Fitting a minibinder to a HEPN domain

The site on this HEPN domain-containing protein from Pseudomonadota poses a problem of mixed chemistry. Its helices and loops present aromatic and aliphatic side chains among arginines, histidines and acids, so a binder must cover oily surface without stranding charges away from water.

The target sequence is: MAREEIERARAVLANGEAFLPSPARAETGDPRDSCYMTAIAAELGLKAYLSSQGWSDDRYRRDVRHDLEKGLAHAGKSGMVGTGDELADVIAVLNAYYPRHAFDRFDGDQVFASKARAAVAGLFDAVRPYAEASGGR

The starting binder, 71 residues long, is: MSSSFRRMMRILIRVFRDYIKKGKFGYRFRSLISLLDGDDDELSDEEWDEILDEFLQAAVEITEKIMRRRR

Modelled complex:
């Protein structure tokens, strides 16, 4: 794996971590905001994994773009493991809004927002070793 | 103005406030801000996708530069 893709994966993951709302924001903030932040974070976590596996930005835009379920499916086919049990269900809910830019109509509550945040934090924990590791190993 | 667009831009500005204050976005941030001043209430889905893509790509490039300097 080329050094450039690993450096990109690290940067993408760091930006994903910046989007992930704090536990307090997910618990007490507006779910329309915190779930939108969480959806962007999920995209960046999935993109970081796929970048660590050799995907270019152009390939991600062509094959996934903002469809979180496609991103998850491709990451799984590329060997991503160690994500929590809730991630797929969280992504399915977020994906009803994220590709359509529809979070103003999001009707979930802070309980879901906290669960979604935690699931994406678990995604980051699973992805981080790949974004920080040497390529090909 | 579309409330979804305003929400997206508020989130982007909140997350990257330090980059914006330090002028790290340059022309890319000015371009994104100009959409808020125009007739952006009726953006198409593709226009939304392009704005989000451009912002996230610019943020990645800034983060890469910061990480190289910290090595």
């Amino acid at each position: 794996m080329a050094r450039e893709e690993i450096e990109r994966a690290r940067a993408v993951l760091a930006n994903g971590e910046a989007f992930l709302p704090s536990p307090a924001r997910a618990e007490t903030g507006d779910p329309r905001d915190s779930c939108y932040m969480t959806a962007i974070a999920a995209e960046l976590g999935l993109k970081a994994y796929l970048s660590s596996q050799g995907w270019s930005d152009d390939r991600y835009r062509r094959d996934v773009r903002h469809d979180l379920e496609k991103g998850l499916a491709h990451a799984g086919k590329s060997g991503m493991v160690g994500t929590g049990d809730e991630l797929a269900d969280v992504i399915a809910v977020l994906n009803a809004y994220y590709p359509r830019h529809a979070f103003d109509r999001f009707d979930g509550d802070q309980v879901f927002a906290s669960k979604a945040r935690a699931a994406v934090a678990g995604l980051f924990d699973a992805v981080r070793p790949y974004a920080e590791a040497s390529g090909g190993r | 103005m579309s409330s979804s667009f305003r929400r997206m831009m508020r989130i982007l500005i909140r997350v990257f406030r330090d980059y914006i204050k330090k002028g790290k976005f340059g022309y890319r941030f000015r371009s994104l801000i100009s959409l808020l001043d125009g007739d952006d209430d009726e953006l198409s889905d593709e226009e939304w996708d392009e704005i989000l893509d451009e912002f996230l790509q610019a943020a990645v490039e800034i983060t890469e530069k910061i990480m190289r300097r910290r090595r």

All structures and outcomes here come from computation, and none reflects a measured affinity. The binder meets the target through its first and third helices. Each candidate carries substitutions in the binder and is compared with the parent sequence, the best design up to that point.

The binder's L12, in the first helix, rests against target F19. Does L12R strengthen the binder's hold on the target? Yes, predicted binding improves, and this candidate becomes the parent sequence. The arginine hydrogen-bonds to target H101, while binder M8 settles against the same ring and the helix's other contacts rearrange. A long side chain with a polar tip probably suits this position because it can reach the histidine.

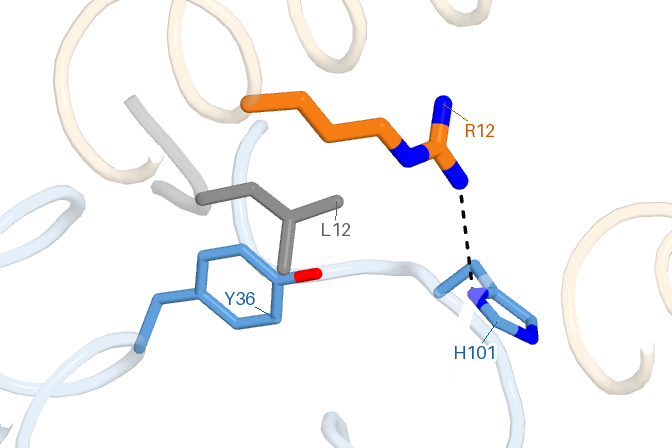
L12R near target Y36 and H101, with the old binder laid onto the new pose; the old side chain is gray, the new one orange and the target's residues blue. Here and below, any dashes link polar atoms that lie close in one sampled model; the description keeps to bonds found in a majority of the models.

In the third helix, binder D45 lies against target H101 and hydrogen-bonds to it through backbone, and binder A59 makes a backbone hydrogen bond to target N15. Are D45Q and A59L worth making together? Probably not, as binding is predicted to fall sharply. The glutamine trades target H101 for the backbone of P99, while the leucine keeps its backbone bond and reaches target F19. Losing the histidine contact may matter, but either substitution could be responsible.

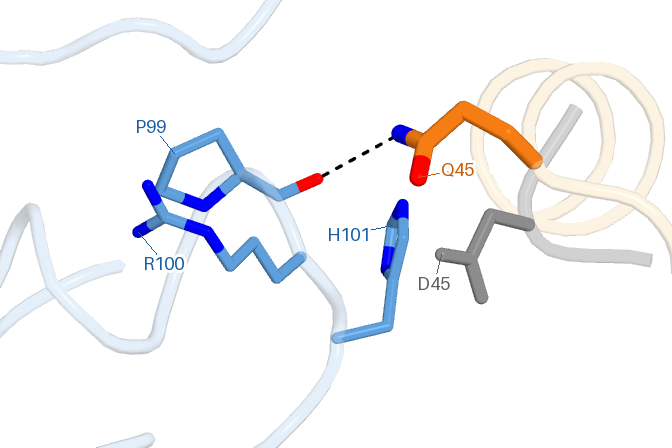
D45Q with target P99, R100 and H101.

Binder G23 sits in a loop with no lasting target contact, and E64, in the third helix, forms a salt bridge with target R8. What do G23I and E64L do to the strength of the complex? They strengthen it in the prediction, and both join L12R in the parent sequence. The isoleucine only grazes target A18. The leucine lies across target E7, R8 and A11, and binder E61 takes over the salt bridge. Covering the carbon-rich stems of charged residues while a neighbor pairs the charge is a plausible benefit, though neither substitution is tested alone.

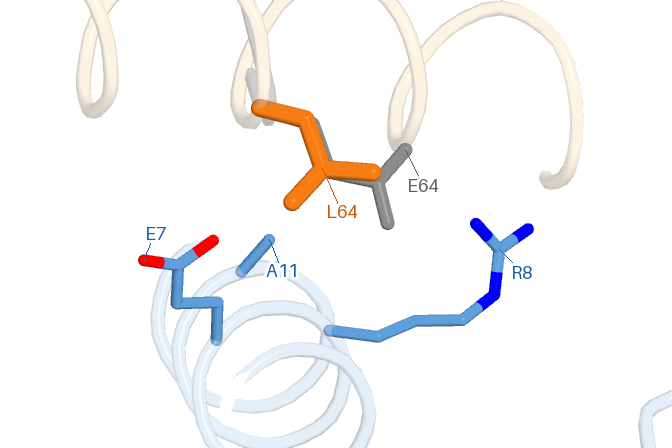
E64L with target E7, R8 and A11.

Binder L56, midway along the third helix, touches target F19 and L44. Does L56Q make the binder stickier? No, it is predicted to be less sticky. The glutamine stays against target L44 but loses F19. An amide is probably a poor replacement for leucine between these nonpolar side chains.

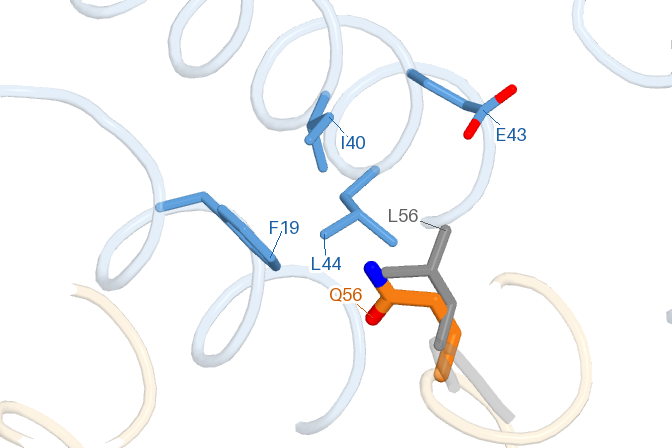
L56Q with target F19, I40, E43 and L44.

Binder I11, in the first helix, nestles among target R32, Y36, F103 and D104. With I11G added to L56Q, which again replaces the leucine beside target F19 and L44, does the binder become less sticky than the parent sequence? Yes, far less in the model. Glycine makes no lasting contact and the binder shifts, although its Q56 finds a hydrogen bond to target E43. Since L56Q alone costs less, the extra loss points to I11G, which removes a bulky contact and may loosen the helix.

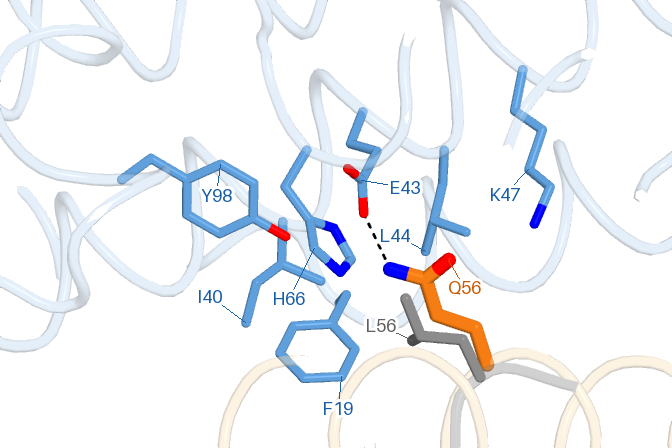
L56Q with target F19, I40, E43, L44, K47, H66 and Y98.

Binder F16, in the first helix, meets target F19, and binder D45 lies against target H101. Do F16Y and D45Q tighten the binder's grip? No, predicted binding is much weaker. The tyrosine leaves target F19 and merely brushes Y36 and I40, while the glutamine again turns to the backbone of target P99. D45Q has now appeared in two large losses, which is suggestive but does not separate it from its partners.

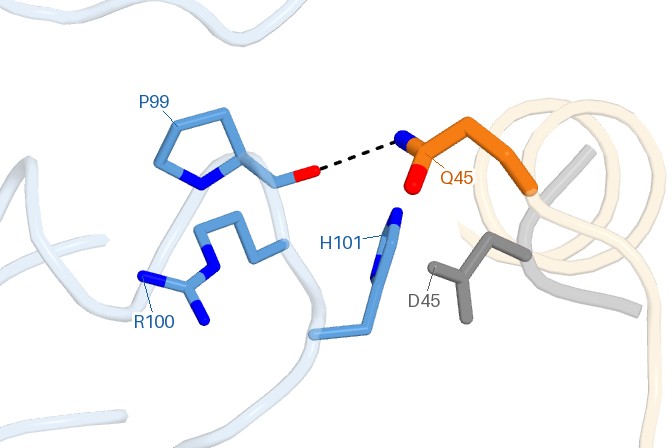
D45Q with target P99, R100 and H101.

Binder D53, in the third helix, forms salt bridges with target R61 and R65 and a hydrogen bond with H66, but also sits near the like charge of target E43. Is D53G worth trying? Probably not, since a large drop in binding is expected. Glycine retains none of these contacts. Their value apparently outweighs any repulsion relieved, and glycine may also destabilize the helix.

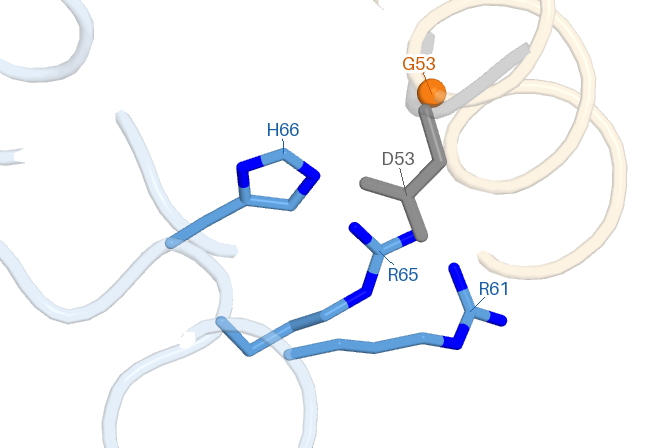
D53G with target R61, R65 and H66.

Late in the first helix, binder Y19 covers target A18 and F19. What does Y19H do to the complex? It weakens it greatly in the prediction. Histidine finds no steady partner, and at the other end of the helix binder S4 and R7 lose polar links to target D104. The smaller, more polar ring seems unable to cover this nonpolar patch.

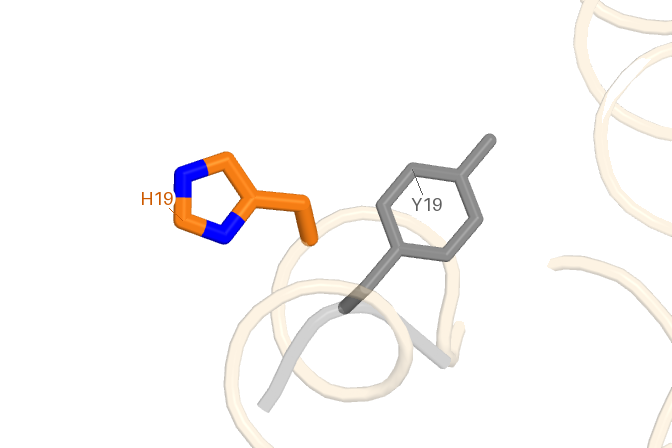
Y19H, with the old binder laid onto the new pose and no target residue close enough to be drawn.

Binder Y27, in the second helix, has no regular contact with the target, while W48, in the third, leans on target H101. Do Y27K and W48F make the binder stickier? No, it is predicted to be about equally sticky, and the parent sequence is retained. The lysine also stays clear of the target, and phenylalanine preserves the histidine contact. A smaller aromatic ring appears sufficient there.

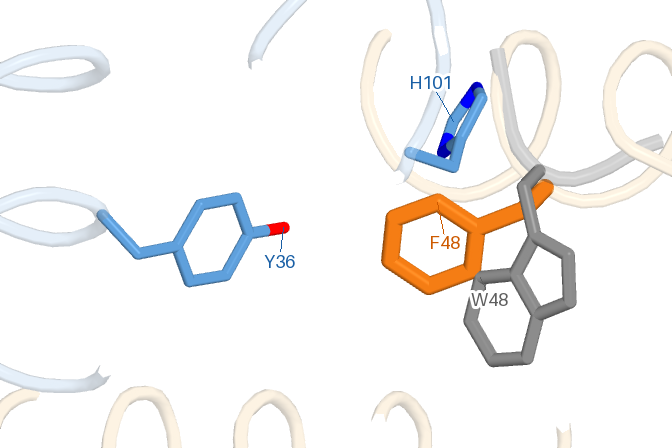
W48F with target Y36 and H101.

With Y19M, which replaces the binder's ring over target A18 and F19, does the binder become less sticky? Yes, the model makes it less sticky, though the loss is milder than with histidine. Methionine touches target F19 and I40, but binder S4 and R7 again lose their polar links to target D104. A flexible nonpolar chain probably does part of tyrosine's job without seating the helix as well.

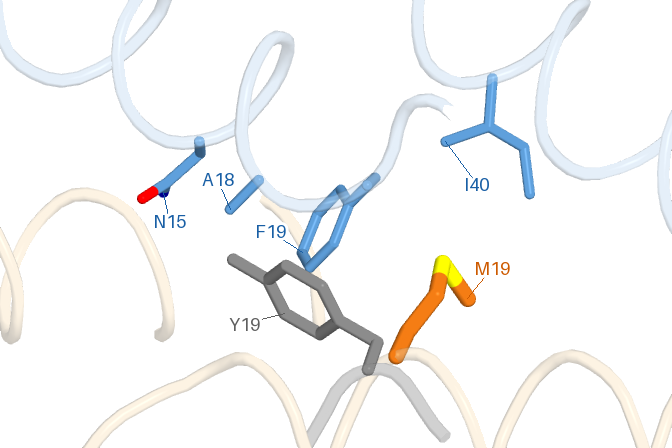
Y19M with target N15, A18, F19 and I40.

Binder V15, in the first helix, fits among target F19, D33, Y36 and M37. Does V15A strengthen the hold? No, computed binding falls steeply. Alanine reaches only target M37, and the salt bridges from binder R7 to target D104 and binder R14 to target D33 disappear. Alanine favors helices, so the likelier problem is the space it leaves unfilled.

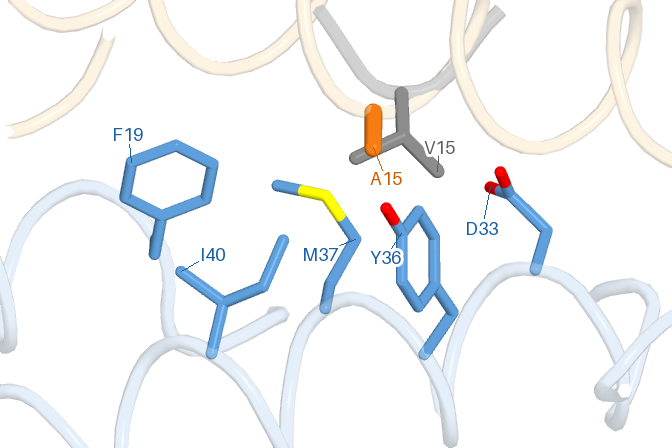
V15A with target F19, D33, Y36, M37 and I40.

Binder L52, in the third helix, sits against target H66 and Y98. Is L52R worthwhile? Probably not, because binding is predicted to be far weaker. Arginine keeps both contacts and adds a hydrogen bond to the backbone of target Y98, yet binder M8 and I11 come away from target Y36. The longer, charged side chain may disturb how the two binder helices sit together on the target, so a new hydrogen bond need not be a gain.

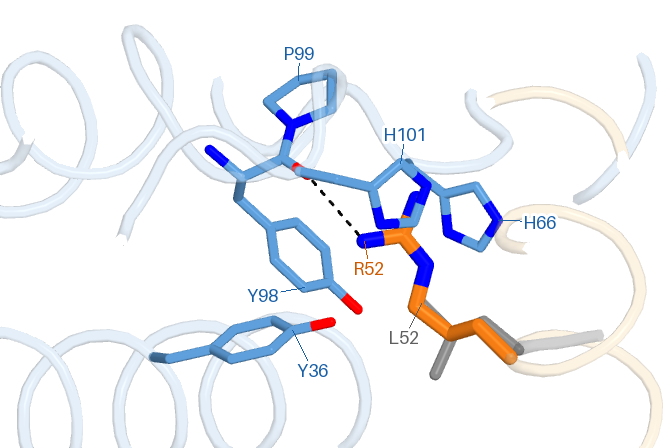
L52R with target Y36, H66, Y98, P99 and H101.

What does Y19R, another replacement for the binder's tyrosine over target A18 and F19, do to the complex? It is predicted to weaken it severely. Arginine touches target A18 and hydrogen-bonds to its backbone, but gives up F19, and the binder changes position. Of the three replacements, only methionine keeps target F19, and it loses least, suggesting that nonpolar coverage of that ring matters.

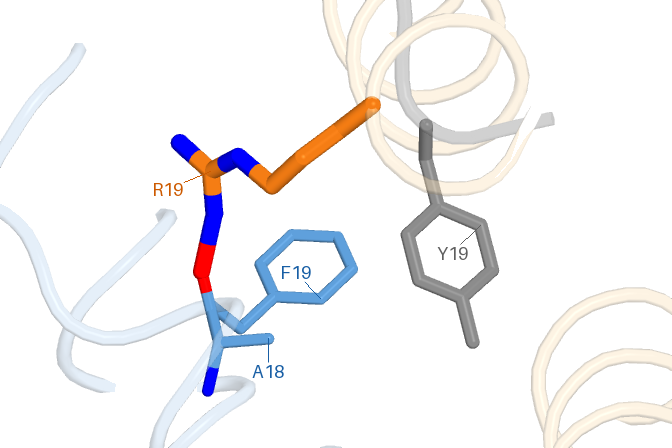
Y19R with target A18 and F19, the old binder laid onto the new pose.

Binder R12 lies along target Y36 and hydrogen-bonds to H101, while binder V60, in the third helix, contacts target R8 and V12. Do R12I and V60P make the binder stickier? No, it is expected to be far less sticky. The model cannot place this candidate reliably, so its contacts are unknown. Isoleucine cannot make arginine's side-chain hydrogen bond, and proline tends to break helices; either or both could explain the loss.

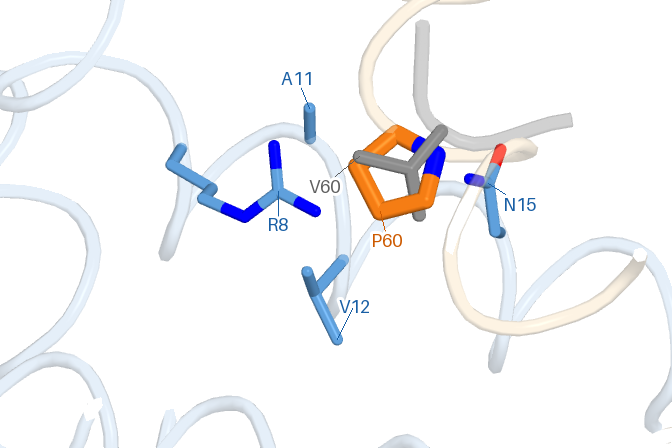
V60P with target R8, A11, V12 and N15.

Binder I11 touches target R32, Y36, F103 and D104, and binder E61 pairs with target R8. With I11L and E61K, does the binder become less sticky? Yes, much less, according to the prediction. Leucine keeps these neighbors except target D104. Lysine makes no lasting contact, and binder L64 slips off target R8. Reversing a charge beside that arginine is a plausible cause, but the altered shape at position 11 may contribute.

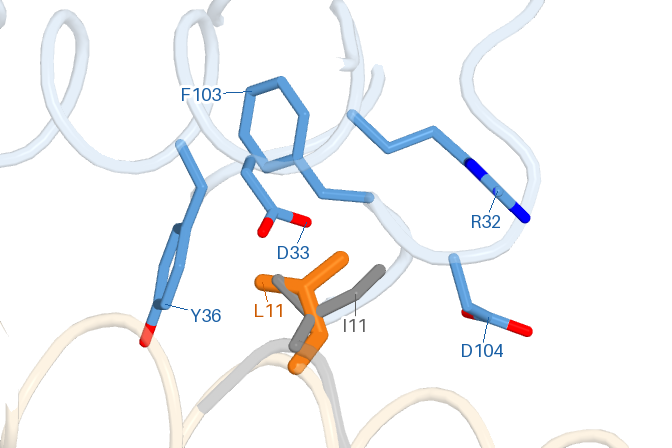
I11L with target R32, D33, Y36, F103 and D104.

Binder A59 makes a backbone hydrogen bond to target N15, and binder L64 spans target E7, R8 and A11. Do A59P and L64V strengthen the hold? No, modelled binding is far weaker. Proline scarcely reaches target N15, and valine has no steady contact. A distorted third helix and a shorter side chain are both possible causes, and this candidate cannot distinguish them.

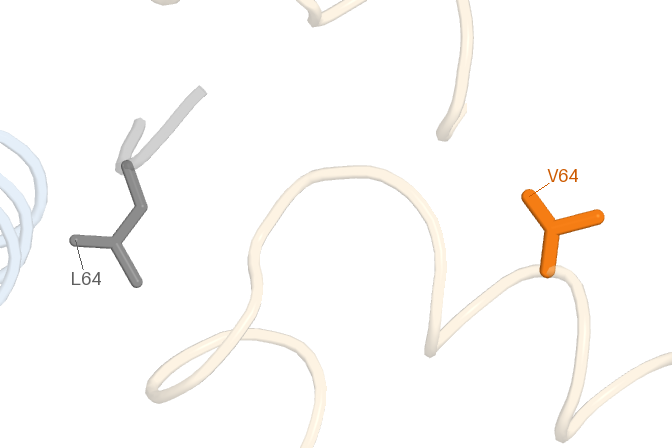
L64V, with the old binder laid onto the new pose and no target residue close enough to be drawn.

Near the start of the first helix, binder S4 hydrogen-bonds to target D104 and R105, while binder D45 adjoins target H101. Are S4T and D45A worth making? Probably not, with a large fall in binding predicted. Both new residues only skim those partners, and binder M8 loses target H101 and F103. Threonine's extra methyl may misdirect its hydroxyl, or alanine may be too short to support the histidine contact.

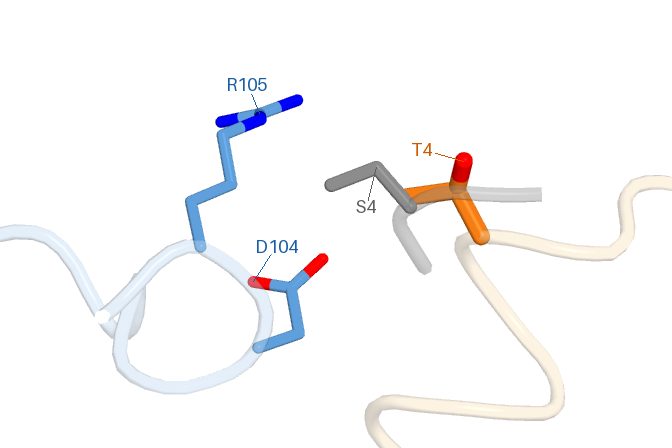
S4T with target D104 and R105.

In the third helix, binder E50 forms salt bridges with target R61 and R65, and binder L52 rests on target H66 and Y98. What do E50Q and L52N do to the complex? They weaken it drastically in the prediction, leaving no trustworthy binding arrangement to inspect. One removes a complementary charge and the other makes a nonpolar contact residue polar, but their shares of the loss are unknown.

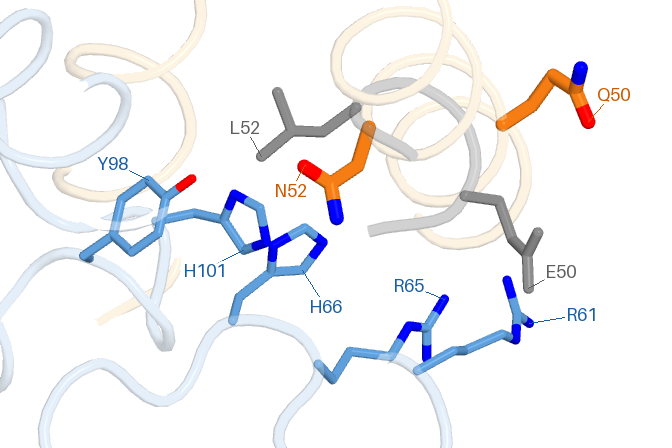
L52N and E50Q with target R61, R65, H66, Y98 and H101, the variant laid onto the earlier design's pose.

The best design overall carries L12R, G23I and E64L. It is predicted to bind far better than the starting binder, with a confidently modelled interface.

Its sequence is: MSSSFRRMMRIRIRVFRDYIKKIKFGYRFRSLISLLDGDDDELSDEEWDEILDEFLQAAVEITLKIMRRRR

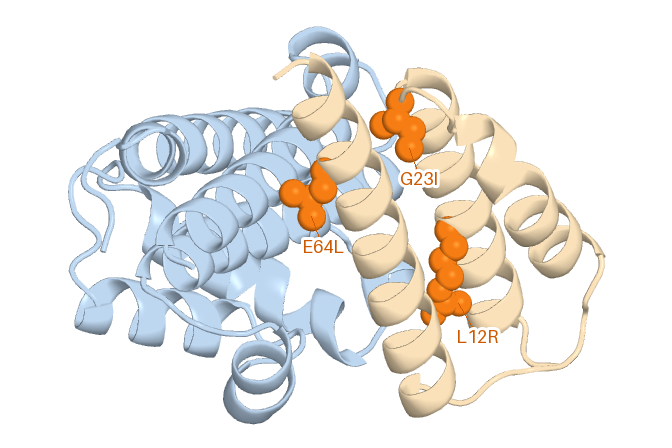
The final complex, with the target pale blue, the binder pale orange and the side chains that differ from the start as orange spheres.

Against this target, the predictions favor a well-filled nonpolar center with matched charges around it. In the binder's first helix, that means isoleucine at 11 and valine at 15 beside target Y36, tyrosine at 19 over target A18 and F19, and arginine at 12 reaching target H101. In the third helix, they favor leucines at 52 and 56 and aspartate at 53 facing target R61, R65 and H66. Either tryptophan or phenylalanine appears to serve at binder position 48.

With less certainty, because the evidence comes from paired substitutions, they favor keeping the binder's S4, F16, D45, E50 and E61, along with the combination of I23 and L64. The changes to avoid, on these predictions, are shrinking the central nonpolar side chains, making them polar or charged, removing acids that face the target's arginines, and probably putting glycine or proline into the contacting helices.